Q: The target is a baseplate J/gp47 family protein from Enterobacteriaceae.

Target sequence: QQGRRILITAGPEDSYKYWTRTANQNIKDVNVYTPSPGIVEIRSLLENGDIPSDELLEQINSVLSATNIRPFTDKVLVKKPESIEYDIIIKYWINSSDKNRTTLIQSEVEKAIDEYKQWQRSVMGRDINPDEIIQRLKNAGAKRLEISSPVFNVVGETQVARERNINCQYAGLEDG

Starting minibinder: MVEELLEARKELREKGEPPLNAAMMVFVEAKKRGLSDEELERLARLMYEYEKAQGTDVTLEQLRDIARNVR

Computed backbone of the complex, before any changes:
Amino acid sequence: QQGRRILITAGPEDSYKYWTRTANQNIKDVNVYTPSPGIVEIRSLLENGDIPSDELLEQINSVLSATNIRPFTDKVLVKKPESIEYDIIIKYWINSSDKNRTTLIQSEVEKAIDEYKQWQRSVMGRDINPDEIIQRLKNAGAKRLEISSPVFNVVGETQVARERNINCQYAGLEDG
Amino acid sequence: MVEELLEARKELREKGEPPLNAAMMVFVEAKKRGLSDEELERLARLMYEYEKAQGTDVTLEQLRDIARNVR
Repeated sequence: QQGRRILITAGPEDSYKYWTRTANQNIKDVNVYTPSPGIVEIRSLLENGDIPSDELLEQINSVLSATNIRPFTDKVLVKKPESIEYDIIIKYWINSSDKNRTTLIQSEVEKAIDEYKQWQRSVMGRDINPDEIIQRLKNAGAKRLEISSPVFNVVGETQVARERNINCQYAGLEDG
Repeated sequence: MVEELLEARKELREKGEPPLNAAMMVFVEAKKRGLSDEELERLARLMYEYEKAQGTDVTLEQLRDIARNVR
């Protein structure tokens, strides 16, 4: 007998997240949203930012309803993330001092765009922020960017931003 | 520390927490406190003995899986 006791700090949200992940090894992001007392909405994203199928939603619900697991008496609704679409429409220039490396830099810019779109769609609630694109493209070797889209936009915790049109155009060499 | 965690889990179970969720909650705390793999295994075995005594349909491997997979 001792006077020490351990506080268990894991709560219902931790439970929903853990058990949801056990339904499928490809589940990488889980959101637990409580729109009102007694109602819980569970949303998940798969590897590569993929949206779960209806079959996977049923599997998640089956796990969360199991007698040995069932975390609470809440009404649990398993839902898909809400998609927000955005475009990437950019022109970029390469410094004339890099004229011997333009093919390499264009390839690095294309790679950076591909990595950005995967990064953007991999997490619910990740705001659309053109500063992230600017950083990645400047690191890839672009001298100057002209970004028509995207503009900054808040993404809610139950939402995920997914790319639609991508148009990234090499505009030529530029001095300075 | 294992004994204190096991006692905390018994309290959760006595309040009606389902067996596997109670294990998950305690393994999360165990990892926060830095228990070794040997201590986690001992904890899993003691949880299993508790559930076995309660007549609960829980396997030791289920408890080991939880210990391995909690963050």

A: All structures and outcomes here are computed rather than measured, so real binding may differ.

Q: The binder's loop residues Glu17 and Val58 graze target Pro71 and Asn68, respectively. Is a variant with p.Glu17Lys and p.Val58Gln predicted to bind more weakly or more strongly than the starting design, our reference?

A: Much more weakly, most likely. The binder has no reliable predicted placement on the target. Such marginal contacts don't explain the loss, and neither mutation can be blamed alone.

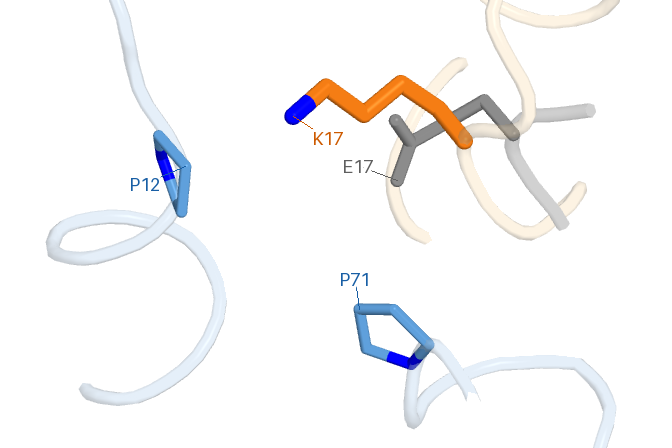
Binder p.Glu17Lys near target Pro12 and Pro71, with the old side chain gray, the new one orange and target residues blue. The close-ups each come from a single predicted structure, whose polar contacts are dashed; a bond that most other predictions lack is treated as absent in the text.

Q: Binder Glu11, in helix 1, forms a salt bridge with target Arg5. Sort p.Glu11Asp into one of three predicted bins: stronger binder, weaker binder, or no change.

A: No change is predicted, so the reference stays. Aspartate keeps the salt bridge, suggesting that a shorter acid still reaches.

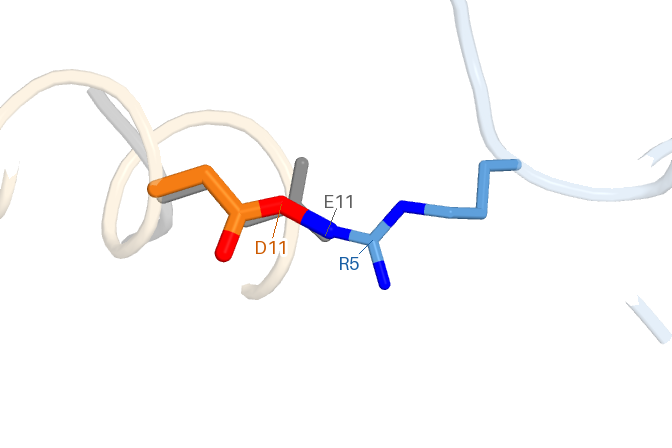
Binder p.Glu11Asp beside target Arg5.

Q: Binder Glu4, in helix 1, pairs with target Arg4 and touches Ile6. Binder Met24, in helix 2, lies against target Ser15, Tyr18 and Trp19. Do p.Glu4His and p.Met24Arg leave binding intact?

A: No, they severely impair predicted binding. His4 keeps target Ile6 but loses the salt bridge. Arg24 keeps its neighbours and hydrogen-bonds to target Ser15, while binder Lys32 loses its bond to target Thr9. A charge may suit that aromatic patch poorly, though the two effects aren't separated.

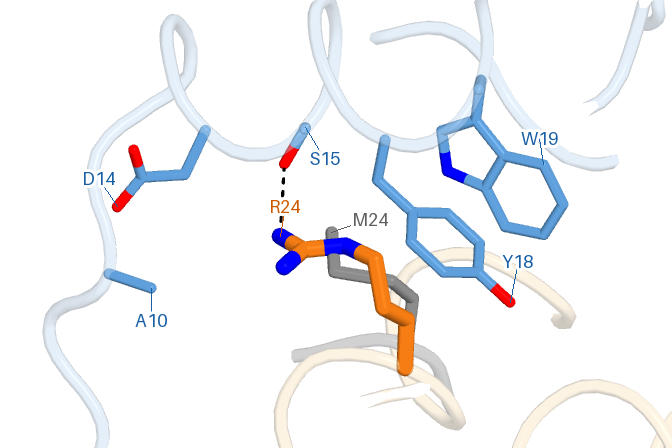
Binder p.Met24Arg among target Ser15, Tyr18 and Trp19.

Q: At those same positions, would p.Glu4Arg and p.Met24Leu hurt how this binder sticks?

A: Yes, they're predicted to hurt. The new arginine touches target Arg4 and Ile6, trading the salt bridge for a hydrogen bond to the former's backbone. Leu24 no longer reaches target Trp19. Adjacent like charges or reduced aromatic contact could be responsible.

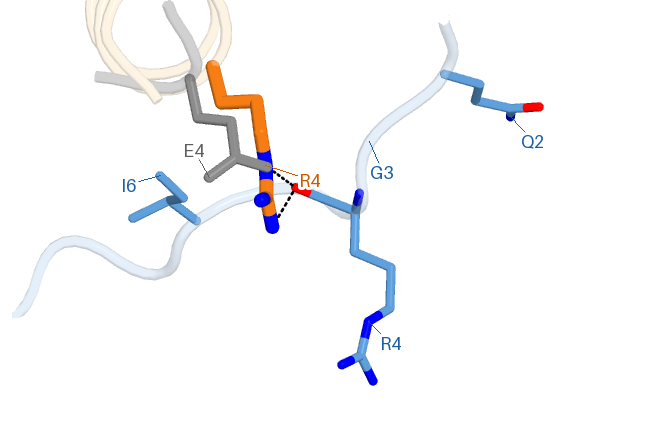
Binder p.Glu4Arg near target Arg4 and Ile6.

Q: Met1, at the binder's tip, rests on target Ile6. Is the p.Met1Ile variant expected to bind more weakly than the reference, or more strongly?

A: More weakly, most likely. Ile1 still meets target Ile6. Binder Val28 gains target Ala10, but binder Met25 loses target Ile8, so the branched side chain may shift the packing.

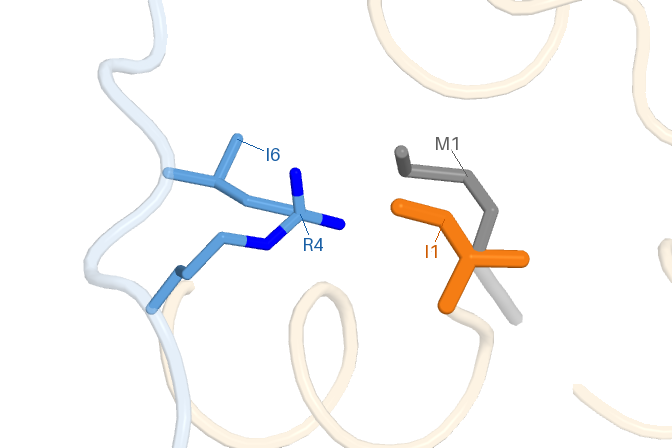
Binder p.Met1Ile near target Arg4 and Ile6.

Q: Binder Asn21, in helix 2, hydrogen-bonds to target Ser15 and Trp19 and touches Pro71. Binder Asp65, in helix 4, brushes target Tyr18. Which bin fits p.Asn21Lys with p.Asp65Leu: stronger, weaker or unchanged?

A: Far weaker in the prediction, with no dependable bound arrangement. A long, charged lysine may fit badly where asparagine sits, but this trial doesn't isolate it.

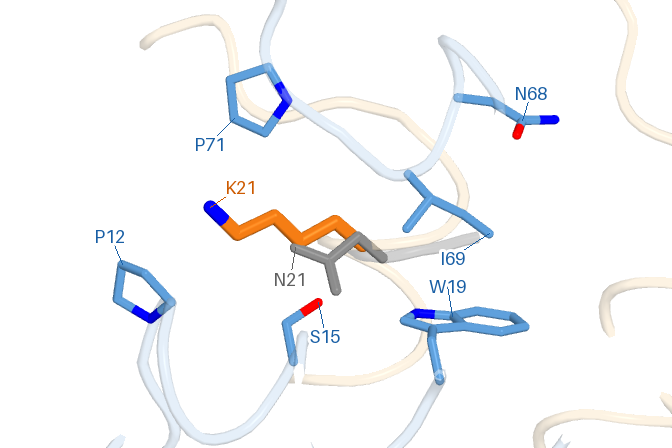
Binder p.Asn21Lys among target Ser15, Trp19 and Pro71.

Q: In the binder's helix 2, Pro19 leans on target Asn68, and Lys32 hydrogen-bonds to target Thr9. Do p.Pro19Tyr and p.Lys32Asp leave binding intact?

A: No, modelled binding suffers greatly, and the binder's position becomes uncertain. Aspartate is short and cannot donate lysine's hydrogen bond, which may contribute.

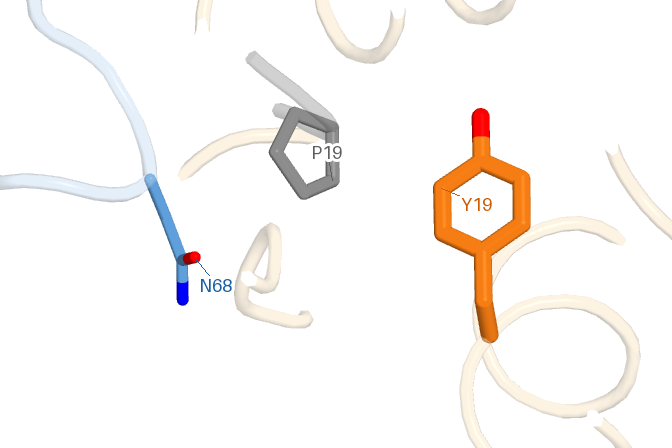
Binder p.Pro19Tyr near target Asn68, with the variant laid onto the reference's pose.

Q: Would p.Pro19Tyr alone, at that contact with target Asn68, hurt?

A: Yes, it's predicted to hurt, though less than the pair. Tyr19 adds a hydrogen bond to target Asn68, but binder Asp57 loses its backbone bond there, and binder Leu12 leaves target Ile8. Proline's rigid ring may help position the start of helix 2.

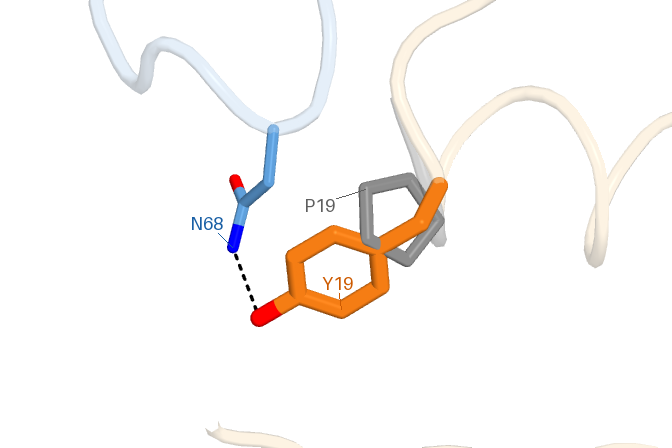
Binder p.Pro19Tyr beside target Asn68.

Q: Binder Met24 contacts target Ser15, Tyr18 and Trp19. Would p.Met24Phe make predicted binding weaker or stronger?

A: Stronger, most likely, and this becomes the reference. Phe24 keeps those contacts and adds target Asp14, while binder Val28 meets target Ala10. A broad, uncharged ring plausibly covers this aromatic face of the target's helix better.

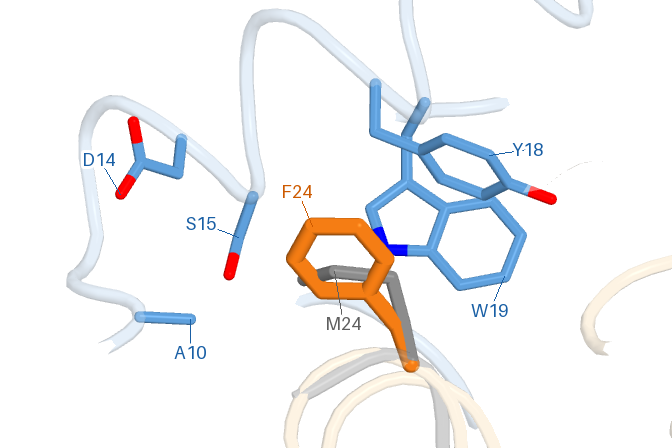
Binder p.Met24Phe among target Asp14, Ser15, Tyr18 and Trp19.

Q: Binder Ala8, in helix 1, touches target Ile8, and binder Glu29, in helix 2, touches target Ile6 and Ile8. How would you sort p.Ala8Asp with p.Glu29Leu: stronger, weaker or unchanged?

A: Much weaker, by prediction. Asp8 forms a salt bridge with target Arg4 and touches Ile6, while Leu29 moves to target Leu7. Binder Glu4 and Leu5 lose target Ile6, and binder Glu11 loses its salt bridge. The new charge pair apparently cannot repay the disturbed hydrophobic packing.

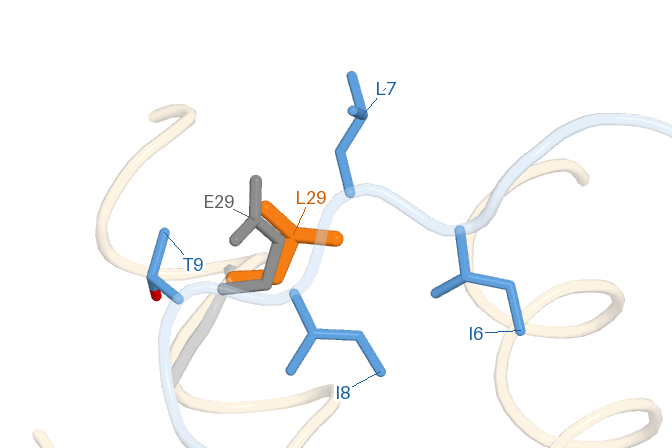
Binder p.Glu29Leu near target Ile6, Leu7 and Ile8.

Q: Binder Leu5, in helix 1, covers target Ile6. Binder Leu20, in helix 2, nestles among target Trp19, Asn68 and Ile69, bonding backbone to backbone with Asn68. Does binding survive p.Leu5Ser and p.Leu20Val intact?

A: No, it's expected to fall sharply, and no trustworthy complex emerges. Serine is small and polar, and valine is shorter than leucine, so both may remove useful hydrophobic contact.

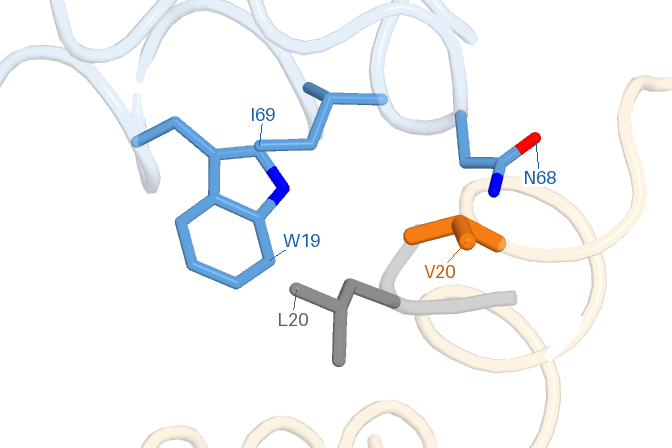
Binder p.Leu20Val among target Trp19, Asn68 and Ile69.

Q: Binder Leu6, in helix 1, makes no consistent target contact, and binder Glu17 skims target Pro71. Would p.Leu6Phe and p.Glu17Tyr hurt?

A: No, likely no real effect, and neither is kept. Phe6 also finds no steady partner. Tyr17 settles against target Pro12 and binder Asn21 and Met25 add contacts, but binder Asp57 loses its bond to target Asn68, perhaps cancelling the gains.

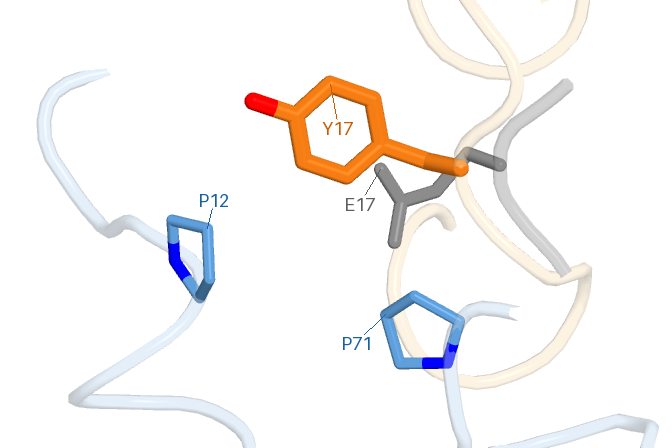
Binder p.Glu17Tyr near target Pro12 and Pro71.

Q: Binder Ile66, in helix 4, sits against target Trp19. Is the p.Ile66Met variant predicted to bind more weakly or more strongly?

A: More weakly, most likely, although Met66 keeps target Trp19 and adds Tyr18. The contacts don't explain this; methionine's flexibility may carry a cost.

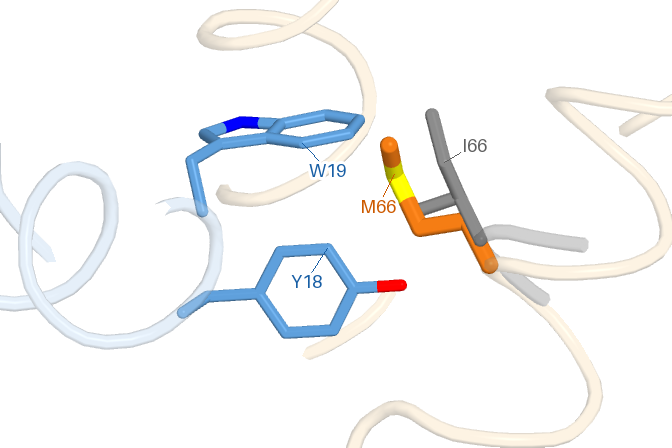
Binder p.Ile66Met beside target Tyr18 and Trp19.

Q: Binder Glu17 only just reaches target Pro71, and binder Asn69, in helix 4, grazes target Tyr18. Is p.Glu17Lys with p.Asn69Asp stronger, weaker or unchanged?

A: Weaker, as modelled. Lys17 has no lasting contact. Asp69 hydrogen-bonds to target Tyr18, which gains binder Ile66 but loses binder Val70. Lys17 now appears in two losing pairs, making it suspect, though it is untested alone.

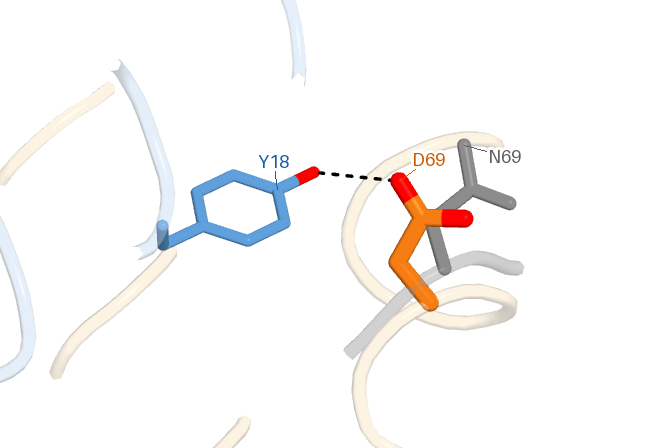
Binder p.Asn69Asp beside target Tyr18.

Q: In the reference, Asn21 hydrogen-bonds to target Ser15 and Trp19 and touches Ile69, while the binder's loop residue Asp57 bonds through its backbone to target Asn68. Do p.Asn21Met and p.Asp57Thr leave binding intact?

A: Yes, and they're predicted to improve it, so both join the reference. Met21 lies against target Ser15, Tyr16 and Pro71, and Thr57 hydrogen-bonds to target Asn68. Binder Met25 shifts from target Ile8 to Gly11 and Pro12. Nonpolar packing may outweigh asparagine's hydrogen bonds, but the credit belongs to the pair.

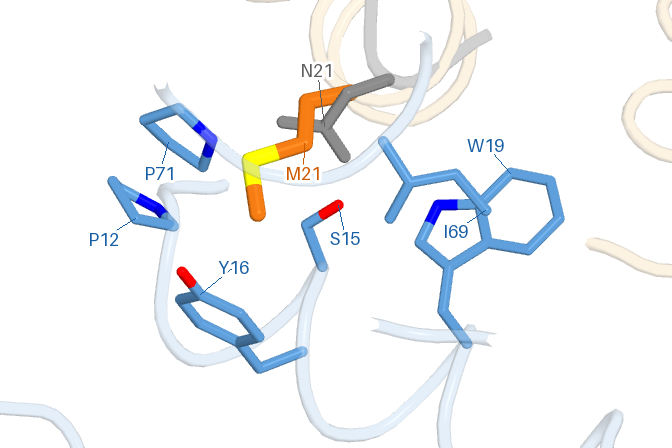
Binder p.Asn21Met among target Ser15, Tyr16, Trp19 and Pro71.

Q: Binder Glu17 now brushes target Pro12, and binder Ile66 still meets target Trp19. Would p.Glu17Tyr with p.Ile66Val hurt?

A: No, they're expected to help, actually, and both enter the reference. Tyr17 rests on target Pro12, Val66 keeps target Trp19, and binder Met25 returns from target Pro12 to Ile8. Aromatic rings pack well against proline, but Tyr17's earlier pairing is neutral, so the gain may depend on valine or the changed surroundings.

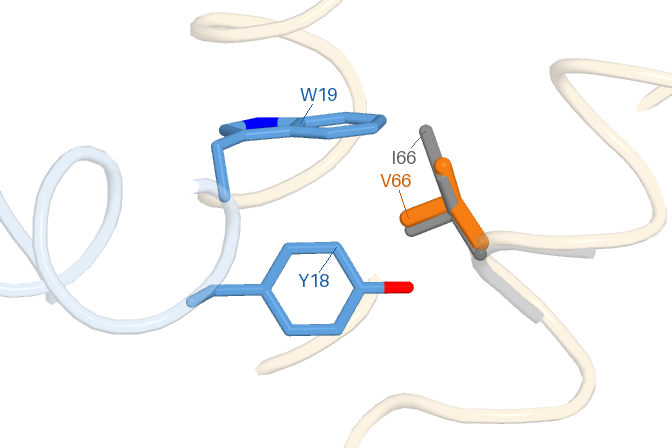
Binder p.Ile66Val beside target Tyr18 and Trp19.

Q: Binder Glu4 now just packs against target Ile6, and binder Asn69 against target Tyr18. Is a variant with p.Glu4Phe and p.Asn69Ser expected to bind more weakly or more strongly?

A: Probably neither; the predictions are roughly equal, so the reference stays. Phe4 touches target Gln2 and Ile6, and Ser69 hydrogen-bonds to target Tyr18. These additions seem to bring little, and an acid at binder position 4 appears dispensable here.

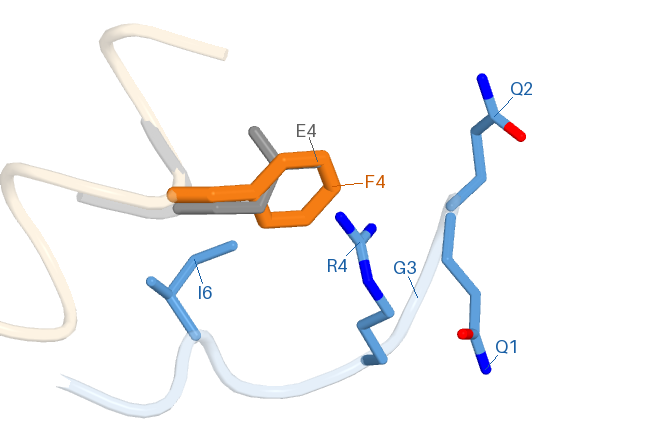
Binder p.Glu4Phe near target Gln2, Arg4 and Ile6.

Q: Which design is best overall?

A: The one carrying p.Glu17Tyr, p.Asn21Met, p.Met24Phe, p.Asp57Thr and p.Ile66Val. It is predicted to bind far better than the start, with a confidently modelled interface.

Its sequence: MVEELLEARKELREKGYPPLMAAFMVFVEAKKRGLSDEELERLARLMYEYEKAQGTTVTLEQLRDVARNVR

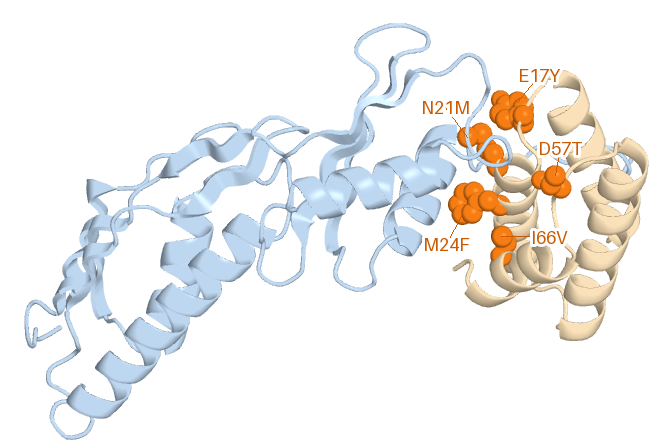
The final complex, with the target pale blue, the binder pale orange and side chains that differ from the start as orange spheres.

Q: What does this target want from a binder?

A: The predictions favor mostly nonpolar packing across three areas. Around target Ile6 and Ile8, they favor keeping binder Met1, Leu5, Ala8, Leu12, Met25 and Glu29, with Lys32 donating a hydrogen bond to target Thr9.

Along the target's helix from Pro12 to Trp19, the clearest preference is an aromatic ring at binder position 24. Tyrosine at 17, methionine at 21 and valine at 66 also fit, though their support comes from paired mutations.

At the target's loop from Asn68 to Pro71, they favor binder Pro18, Pro19 and Leu20, with Leu20's backbone and a small polar Thr57 bonding to target Asn68.

They disfavor binder Ile1, Tyr19 and Met66. Paired trials also caution against positive charges at binder positions 17, 21 and 24, acids at 8 and 32, and shrinking Leu5 and Leu20. An added hydrogen bond or salt bridge does not by itself predict better binding.